# Designing a minibinder against an ArpU family regulator

The target was an ArpU family phage packaging/lysis transcriptional regulator from Enterococcaceae, or possibly one domain of it.

Target sequence: MKTKELLLEVDQIETKKKARLVLNQYRRWQRIAGRPAVDIKSPIITDMPKNDSVFNQVEKRVIERVNAEVERDKIIRALAALSLVNRQILYFTYCDIEKRSNLWIGNVIGFSDKNIEKLKSRALLEFAEAYQGGILVVLKK

Starting minibinder: SIIEEVRRRQLRLLQEVGREDRNDFGEVYRRVRREFARRYGRELRQVSDSEFRDIFIKLFILTPPQ

Computed backbone of the complex, before any changes:
């Protein structure tokens, strides 16, 4: 059995829905991953307060940042496994600092905005296949 | 500009990473950042960590391995 035949058994609507849910989190993970390690400005300089809650907040922030980096990196790895056109479409749609329109993306990569929407649909299916060993792929009953 | 210089040098370092070695973004990023610091430390201090990372993420995703 080849990967191509797996796609013939795929529930494309549900698979693309799961792929969009994951990709829509990219900018959130990137924001969390970019936060400074310590959110508290002068936590212990003045009166050495009872600091268990301060240290727990710092630890929580470190954990959140590491988790966000891990989740972001899973998305990056899957994107890097796609064809260049599909990577470009999904990167500019979900990952670039600005949300790019299909028209803008089409101008950059040489396709009409109508074609971008069709190519995006295919790119979502390839992303679902590449992400975490295909965990997002939903099979028909 | 310093952003263009950083991008160009990151690209060179990324291209030195083999195709099979690019399976783990975090590992590749640490390797490139370490080597960038070793070769271009003065320029590394001219950009924020987030600027350096964001430039590299774009290169990693959009530049196929050699």
């Amino acid at each position: 059995m080849k990967t191509k035949e797996l796609l013939l058994e795929v529930d494309q609507i549900e698979t693309k829905k799961k792929a969009r849910l994951v990709l829509n989190q990219y900018r959130r993970w990137q924001r969390i991953a970019g936060r400074p390690a310590v959110d508290i400005k002068s936590p212990i300089i003045t009166d050495m307060p009872k600091n268990d809650s301060v240290f727990n907040q710092v630890e929580k922030r470190v954990i959140e940042r590491v988790n966000a980096e891990v989740e972001r990196d899973k998305i990056i790895r899957a994107l890097a496994a796609l064809s260049l056109v599909n990577r470009q479409i999904l990167y500019f749609t979900y990952c670039d600092i600005e949300k790019r329109s299909n028209l803008w993306i089409g101008n950059v990569i040489g396709f009409s905005d109508k074609n971008i929407e069709k190519l995006k649909s295919r790119a979502l299916l390839e992303f679902a296949e590449a992400y975490q060993g295909g965990i997002l792929v939903v099979l028909k009953k | 500009s310093i952003i263009e210089e950083v991008r160009r040098r990151q690209l060179r370092l990324l291209q030195e990473v083999g195709r099979e070695d690019r399976n783990d973004f975090g590992e590749v990023y640490r390797r490139v950042r370490r080597e960038f610091a070793r070769r271009y430390g003065r320029e590394l201090r001219q950009v924020s960590d987030s600027e350096f990372r964001d430039i590299f993420i774009k290169l990693f995703i959009l530049t196929p391995p050699q």

Nothing here was measured: all structures and effects on binding are computed predictions.

## Trial 1: N23E/I57N

In the binder's second helix, N23 made a backbone hydrogen bond to target R77, while I57, in the fifth helix, lay against target R72 and I76. Together, the replacements were predicted to improve binding, and the variant became the parent sequence.

E23 only grazed R77, and N57 kept just the I76 contact. Elsewhere, binder R53 gained a salt bridge to target D73, and binder I61 reached target A80. These gains may have outweighed the local losses, though neither replacement can be credited alone.

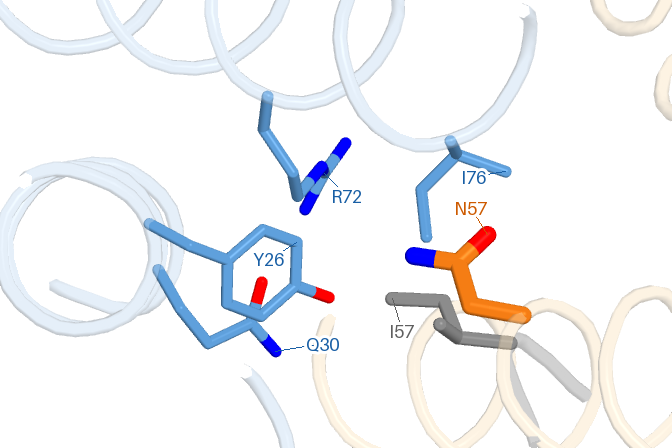
I57N near target Y26, Q30, R72 and I76, with the old side chain in gray, the new one in orange and target residues in blue. Only one of the repeated predictions is pictured each time, with dashes for its possible hydrogen bonds; the text goes by what most predictions agree on, which may be fewer bonds.

## Trial 2: S50G/F60Y

Both positions lay in the binder's fifth helix, where S50 brushed target G34 and F60 rested on target A80. The pair was predicted to impair binding and was dropped.

G50 had no steady contact, while Y60 stayed against A80. Perhaps the added hydroxyl suited that nonpolar spot poorly, or the glycine loosened the helix; this trial could not separate the two.

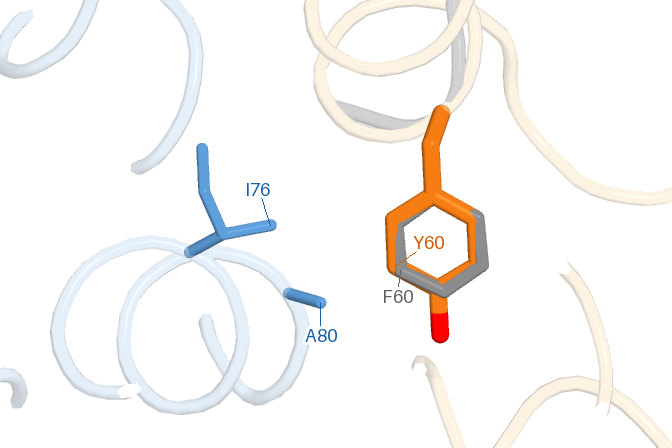
F60Y beside target I76 and A80.

## Trial 3: N57F

Binder N57 sat against target I76. Phenylalanine here was predicted to impair binding severely, so the parent sequence stayed as it was.

The variant could not be placed on the target with confidence. Since both isoleucine and asparagine had fitted, the likely problem was the size of the rigid aromatic ring.

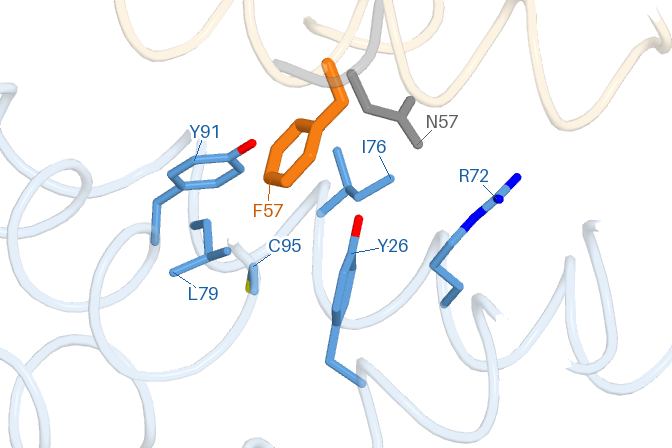
N57F among target Y26, R72, I76, L79, Y91 and C95.

## Trial 4: D54A

D54, in the binder's fifth helix, formed a hydrogen bond with target Q30. The prediction for alanine was impaired binding, and it was not kept.

No reliable bound arrangement emerged. A methyl group cannot hydrogen bond and offers little surface, so alanine probably gave up a useful contact without supplying another.

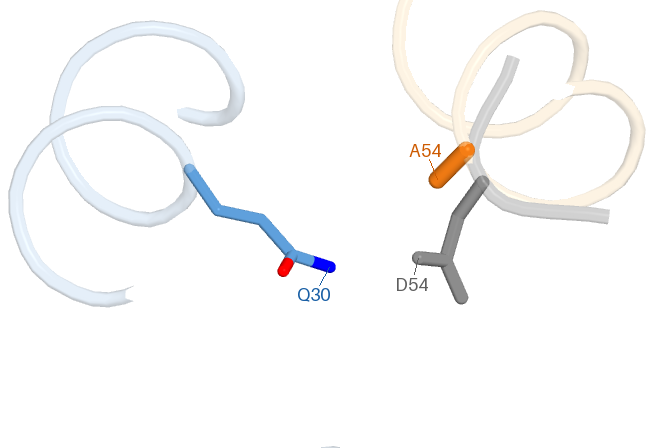
D54A next to target Q30.

## Trial 5: F25Y

From the binder's third helix, F25 leaned on target D73 and I76. Tyrosine was predicted to improve binding and joined the parent sequence.

Y25 kept both contacts and also reached target R77. This patch mixes a hydrophobic residue with charged ones, which plausibly suits a ring with a polar tip, although no new hydrogen bond appeared.

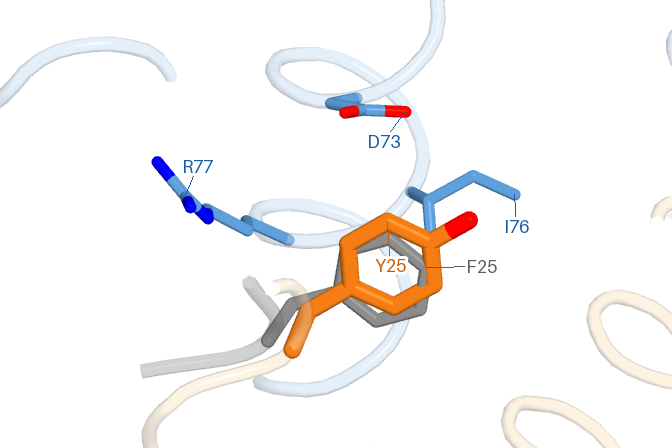
F25Y with target D73, I76 and R77.

## Trial 6: R53Q/N57I/I61L

These positions ran along one face of the binder's fifth helix. R53 formed a salt bridge with target D73 but also pressed against the like-charged R72, and N57 touched target I76. I61 nestled among target I76, L79, A80, R87 and Y91, with a backbone hydrogen bond to R87. The combination was predicted to improve binding, and all three replacements were carried forward.

Q53 hydrogen bonded to R72, the restored I57 again covered R72 and I76, and L61 kept isoleucine's partners. Binder D24 gained a salt bridge to target R77, while binder F60 left A80. Trading charge repulsion for a hydrogen bond is an appealing explanation, but better nonpolar packing could also have contributed.

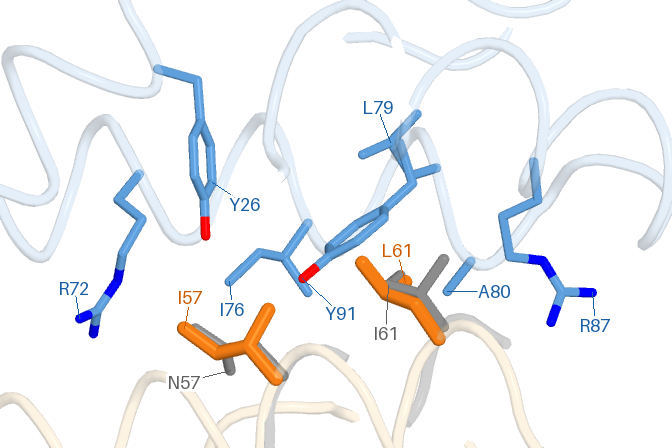
I61L and N57I among target Y26, R72, I76, L79, A80, R87 and Y91.

## Trial 7: K58L

K58, also in the binder's fifth helix, lay along target Y91. Leucine was predicted to impair binding sharply and was discarded.

L58 still touched Y91, and the only loss was between binder S50 and target G34, which hardly explains so large an effect. Lysine may have been valuable for offering both a hydrocarbon stem to Y91 and a positive charge near target D96.

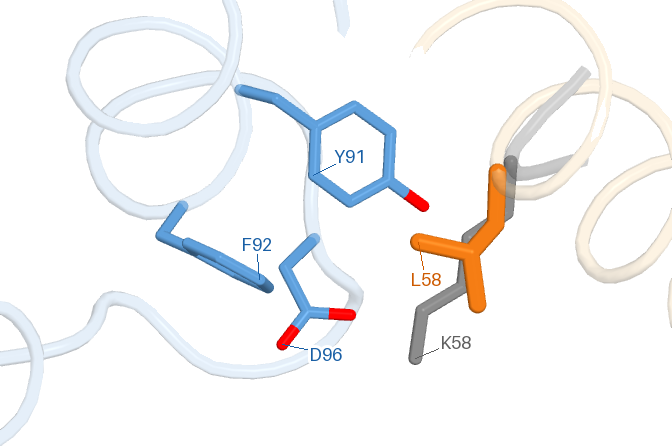
K58L near target Y91, F92 and D96.

## Trial 8: D49E

Binder D49, early in the fifth helix, had no steady contact with the target. Lengthening it to glutamate was predicted to improve binding, and E49 entered the parent sequence.

The new side chain skimmed target G34, R35 and P36, where a helix gives way to a loop, and binder Q53 gained a hydrogen bond to target Q30. The extra reach may have helped seat this end of the binder helix.

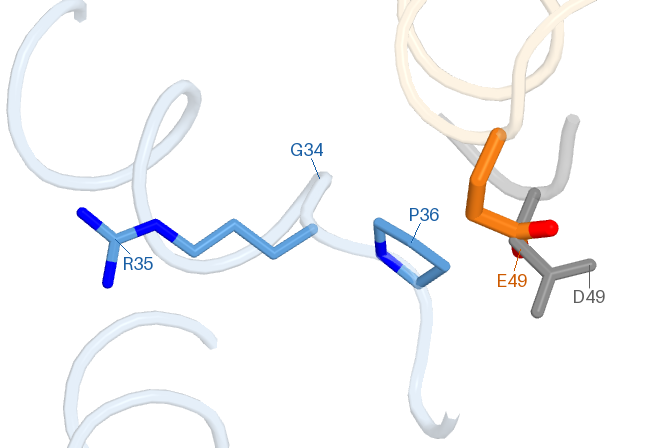
D49E beside target G34, R35 and P36.

## Trial 9: L61D

Binder L61 occupied the pocket formed by target I76, L79, A80, R87 and Y91. With aspartate there, binding was predicted to be greatly impaired, so leucine stayed.

The prediction yielded no trustworthy complex. Even with R87 close by, the pocket is largely hydrophobic, and burying a carboxylate there would probably cost much more than it returned.

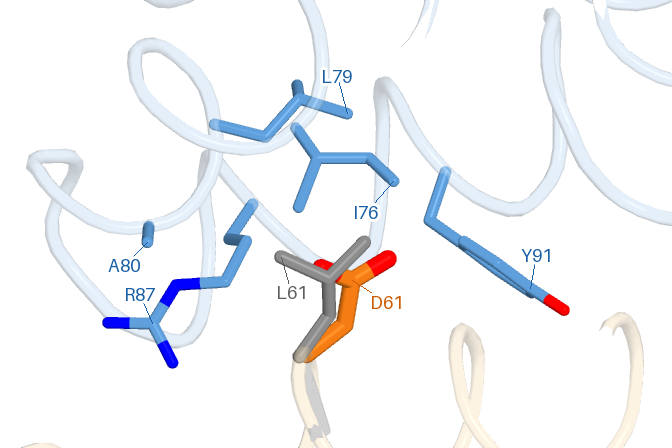
L61D, laid onto the parent sequence's pose, among target I76, L79, A80, R87 and Y91.

## Trial 10: E49Y/D54F/L62F

Binder E49 lightly touched target G34, R35 and P36, and D54 hydrogen bonded to target Q30 while resting on I97. L62, farther along the same helix, contacted target Q88, Y91 and F92. The three aromatic replacements were predicted to impair binding badly, and none was retained.

Y49 made only glancing contacts with target A33 through P36. F54 kept I97 but lost the hydrogen bond, and F62 exchanged F92 for target R87. The added bulk apparently bought little useful packing, though the damage could not be assigned to one ring.

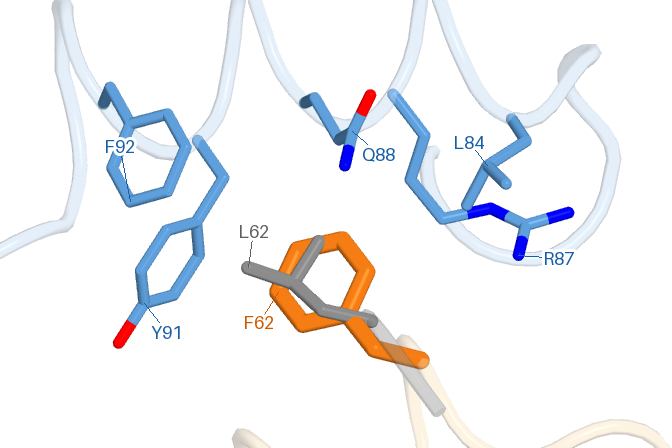
L62F near target L84, R87, Q88, Y91 and F92.

## Trial 11: V28A/S50G

V28, in the binder's third helix, had no steady target contact. Binder S50 by now sat against target G34, joined to it by a hydrogen bond between the two backbones. Shrinking both residues was predicted to improve binding, giving a new parent sequence.

A28 made no steady contact either, and G50 preserved the backbone bond, so the contacts do not explain the gain. S50G had also been part of the unfavorable pair in trial 2. The difference could lie in its partner replacement or in the changes accumulated since.

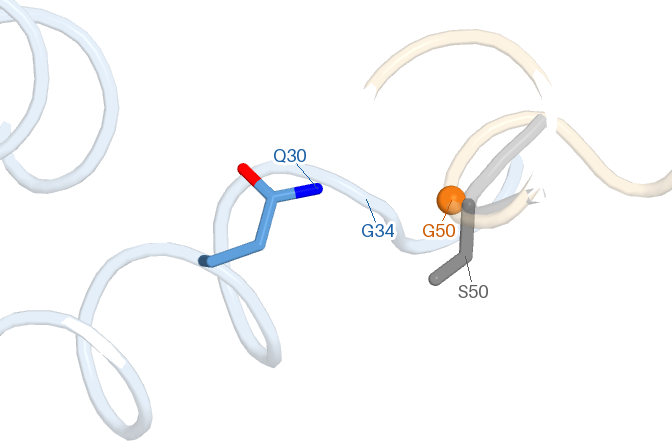
S50G beside target Q30 and G34.

## Trial 12: Q53S/L62K

Binder Q53 hydrogen bonded to target Q30 and R72, while L62 lay against target Q88, Y91 and F92. A large impairment of binding was predicted for this pair, which was set aside.

S53 held Q30 but lost R72. K62 left both aromatic residues and merely brushed target L84, R87 and Q88. New contacts formed from binder E49 to target G34, from the G50 backbone to Q30, and from K58 to target D96 as a salt bridge. These evidently did not compensate for the shorter reach at 53, the lost hydrophobic packing at 62, or both.

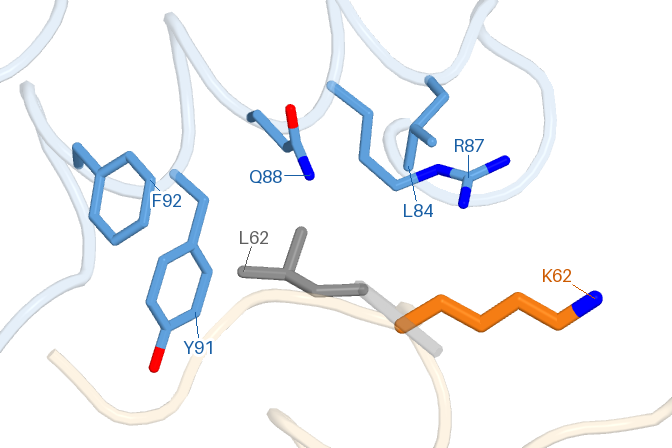
L62K near target L84, R87, Q88, Y91 and F92.

## Trial 13: E49H/D54T

Binder E49 grazed target G34, R35 and P36, while D54 touched target Q30 and I97 and hydrogen bonded to the former. These replacements were predicted to leave binding about the same, and the parent sequence was retained.

H49 settled against G34, and T54 kept only I97. The hydrogen bond from position 54 therefore seemed dispensable in this setting, perhaps because histidine's contact offset its loss or because binder Q53 could also engage Q30.

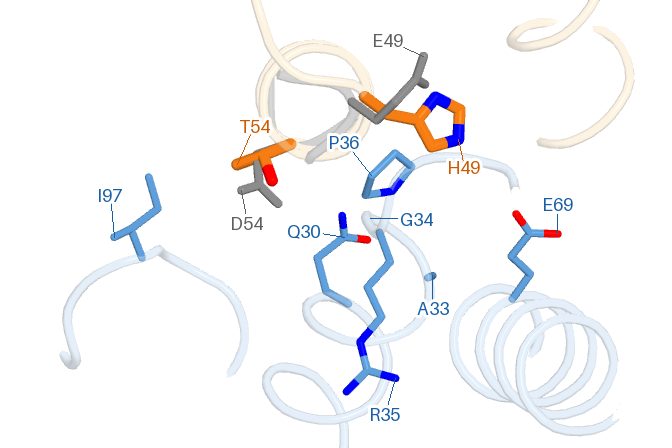
D54T and E49H with target Q30, A33, G34, R35, P36, E69 and I97.

## Trial 14: D54E/L61I

Binder D54 spanned target Q30 and I97, and L61 filled the pocket around target L79 and A80. Although both replacements were conservative, together they were predicted to impair binding and were not adopted.

E54 touched Q30 but lost the hydrogen bond and I97. I61 kept most of the pocket but lost A80, while binder P64 gained a contact with target L84. Isoleucine had reached A80 in earlier designs, so the cause may have been a subtle shift in fit involving either position.

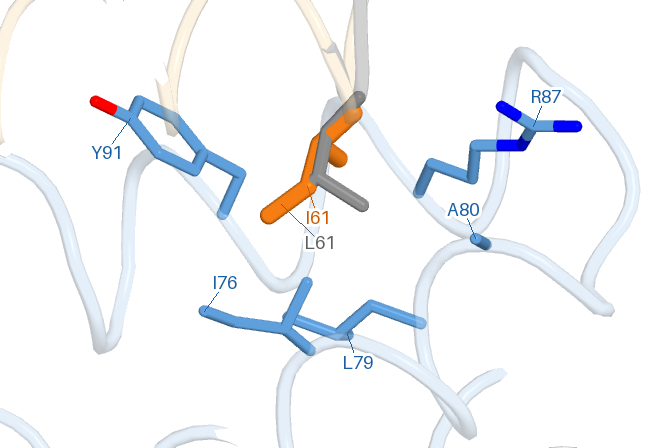
L61I among target I76, L79, A80, R87 and Y91.

## Trial 15: Q10A/D21E

Neither Q10, in the binder's first helix, nor D21, in its second, steadily touched the target. Predicted binding was essentially unchanged, and the replacements were not carried forward.

A10 and E21 likewise stayed out of the interface, which probably explains why they mattered so little.

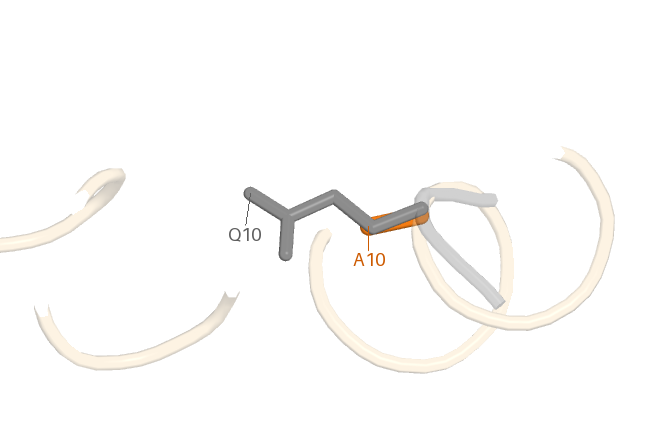
Q10A, with no target residue close enough to be drawn.

## Trial 16: Y25Q/L61F/L62R

Binder Y25 rested on target D73 and I76, L61 sat in the pocket between target I76 and Y91, and L62 met target Q88, Y91 and F92. Replacing all three was predicted to impair binding drastically, and the parent sequence stood.

No dependable binding position was found. Glutamine removed an aromatic surface, phenylalanine may have crowded the pocket, and arginine brought positive charge near target R87. Any of these could have been responsible.

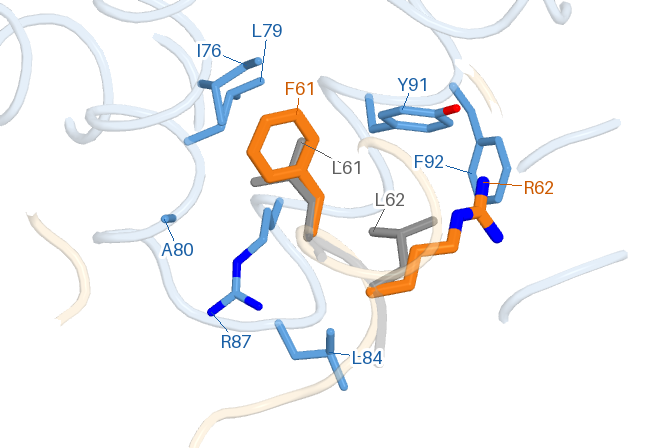
L61F and L62R, laid onto the parent sequence's pose, near target I76, L79, A80, L84, R87, Y91 and F92.

## What the predictions favor

The best design came from trial 11 and carried N23E/F25Y/V28A/D49E/S50G/R53Q/I61L, with position 57 back at isoleucine. Its interface was modelled with confidence, and it was predicted to bind far better than the starting design.

Final sequence: SIIEEVRRRQLRLLQEVGREDREDYGEAYRRVRREFARRYGRELRQVSEGEFQDIFIKLFLLTPPQ

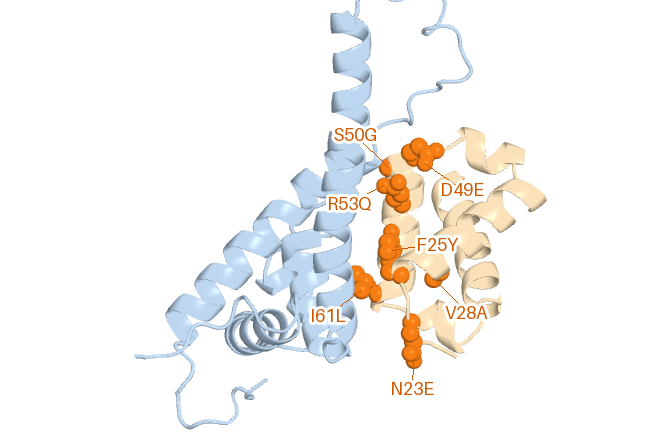
The final complex, with the target in pale blue, the binder in pale orange and side chains that differ from the start as orange spheres.

The predictions favor a binder helix that covers the target's hydrophobic surface from I76 to Y91 and F92 with medium-sized aliphatic side chains. Binder L61 fills the central pocket and bonds to target R87 through its backbone, flanked by I57 and L62. Binder F60 and, from another helix, Y25 add aromatic cover over target I76.

Around that core, they favor polar residues with suitable reach: lysine at binder position 58 along target Y91, glutamine at 53 between target Q30 and R72, and glutamate at 49 near the target's R35 loop. Aspartate suits 54, although threonine was tolerated alongside H49. Glycine at 50 is enough to keep the backbone bond to target G34.

The clearest things to avoid are phenylalanine at binder position 57, aspartate at 61, leucine at 58 and alanine at 54, each predicted to impair binding on its own. Charged or aromatic residues at 62 also look risky, though they were tried only in combination.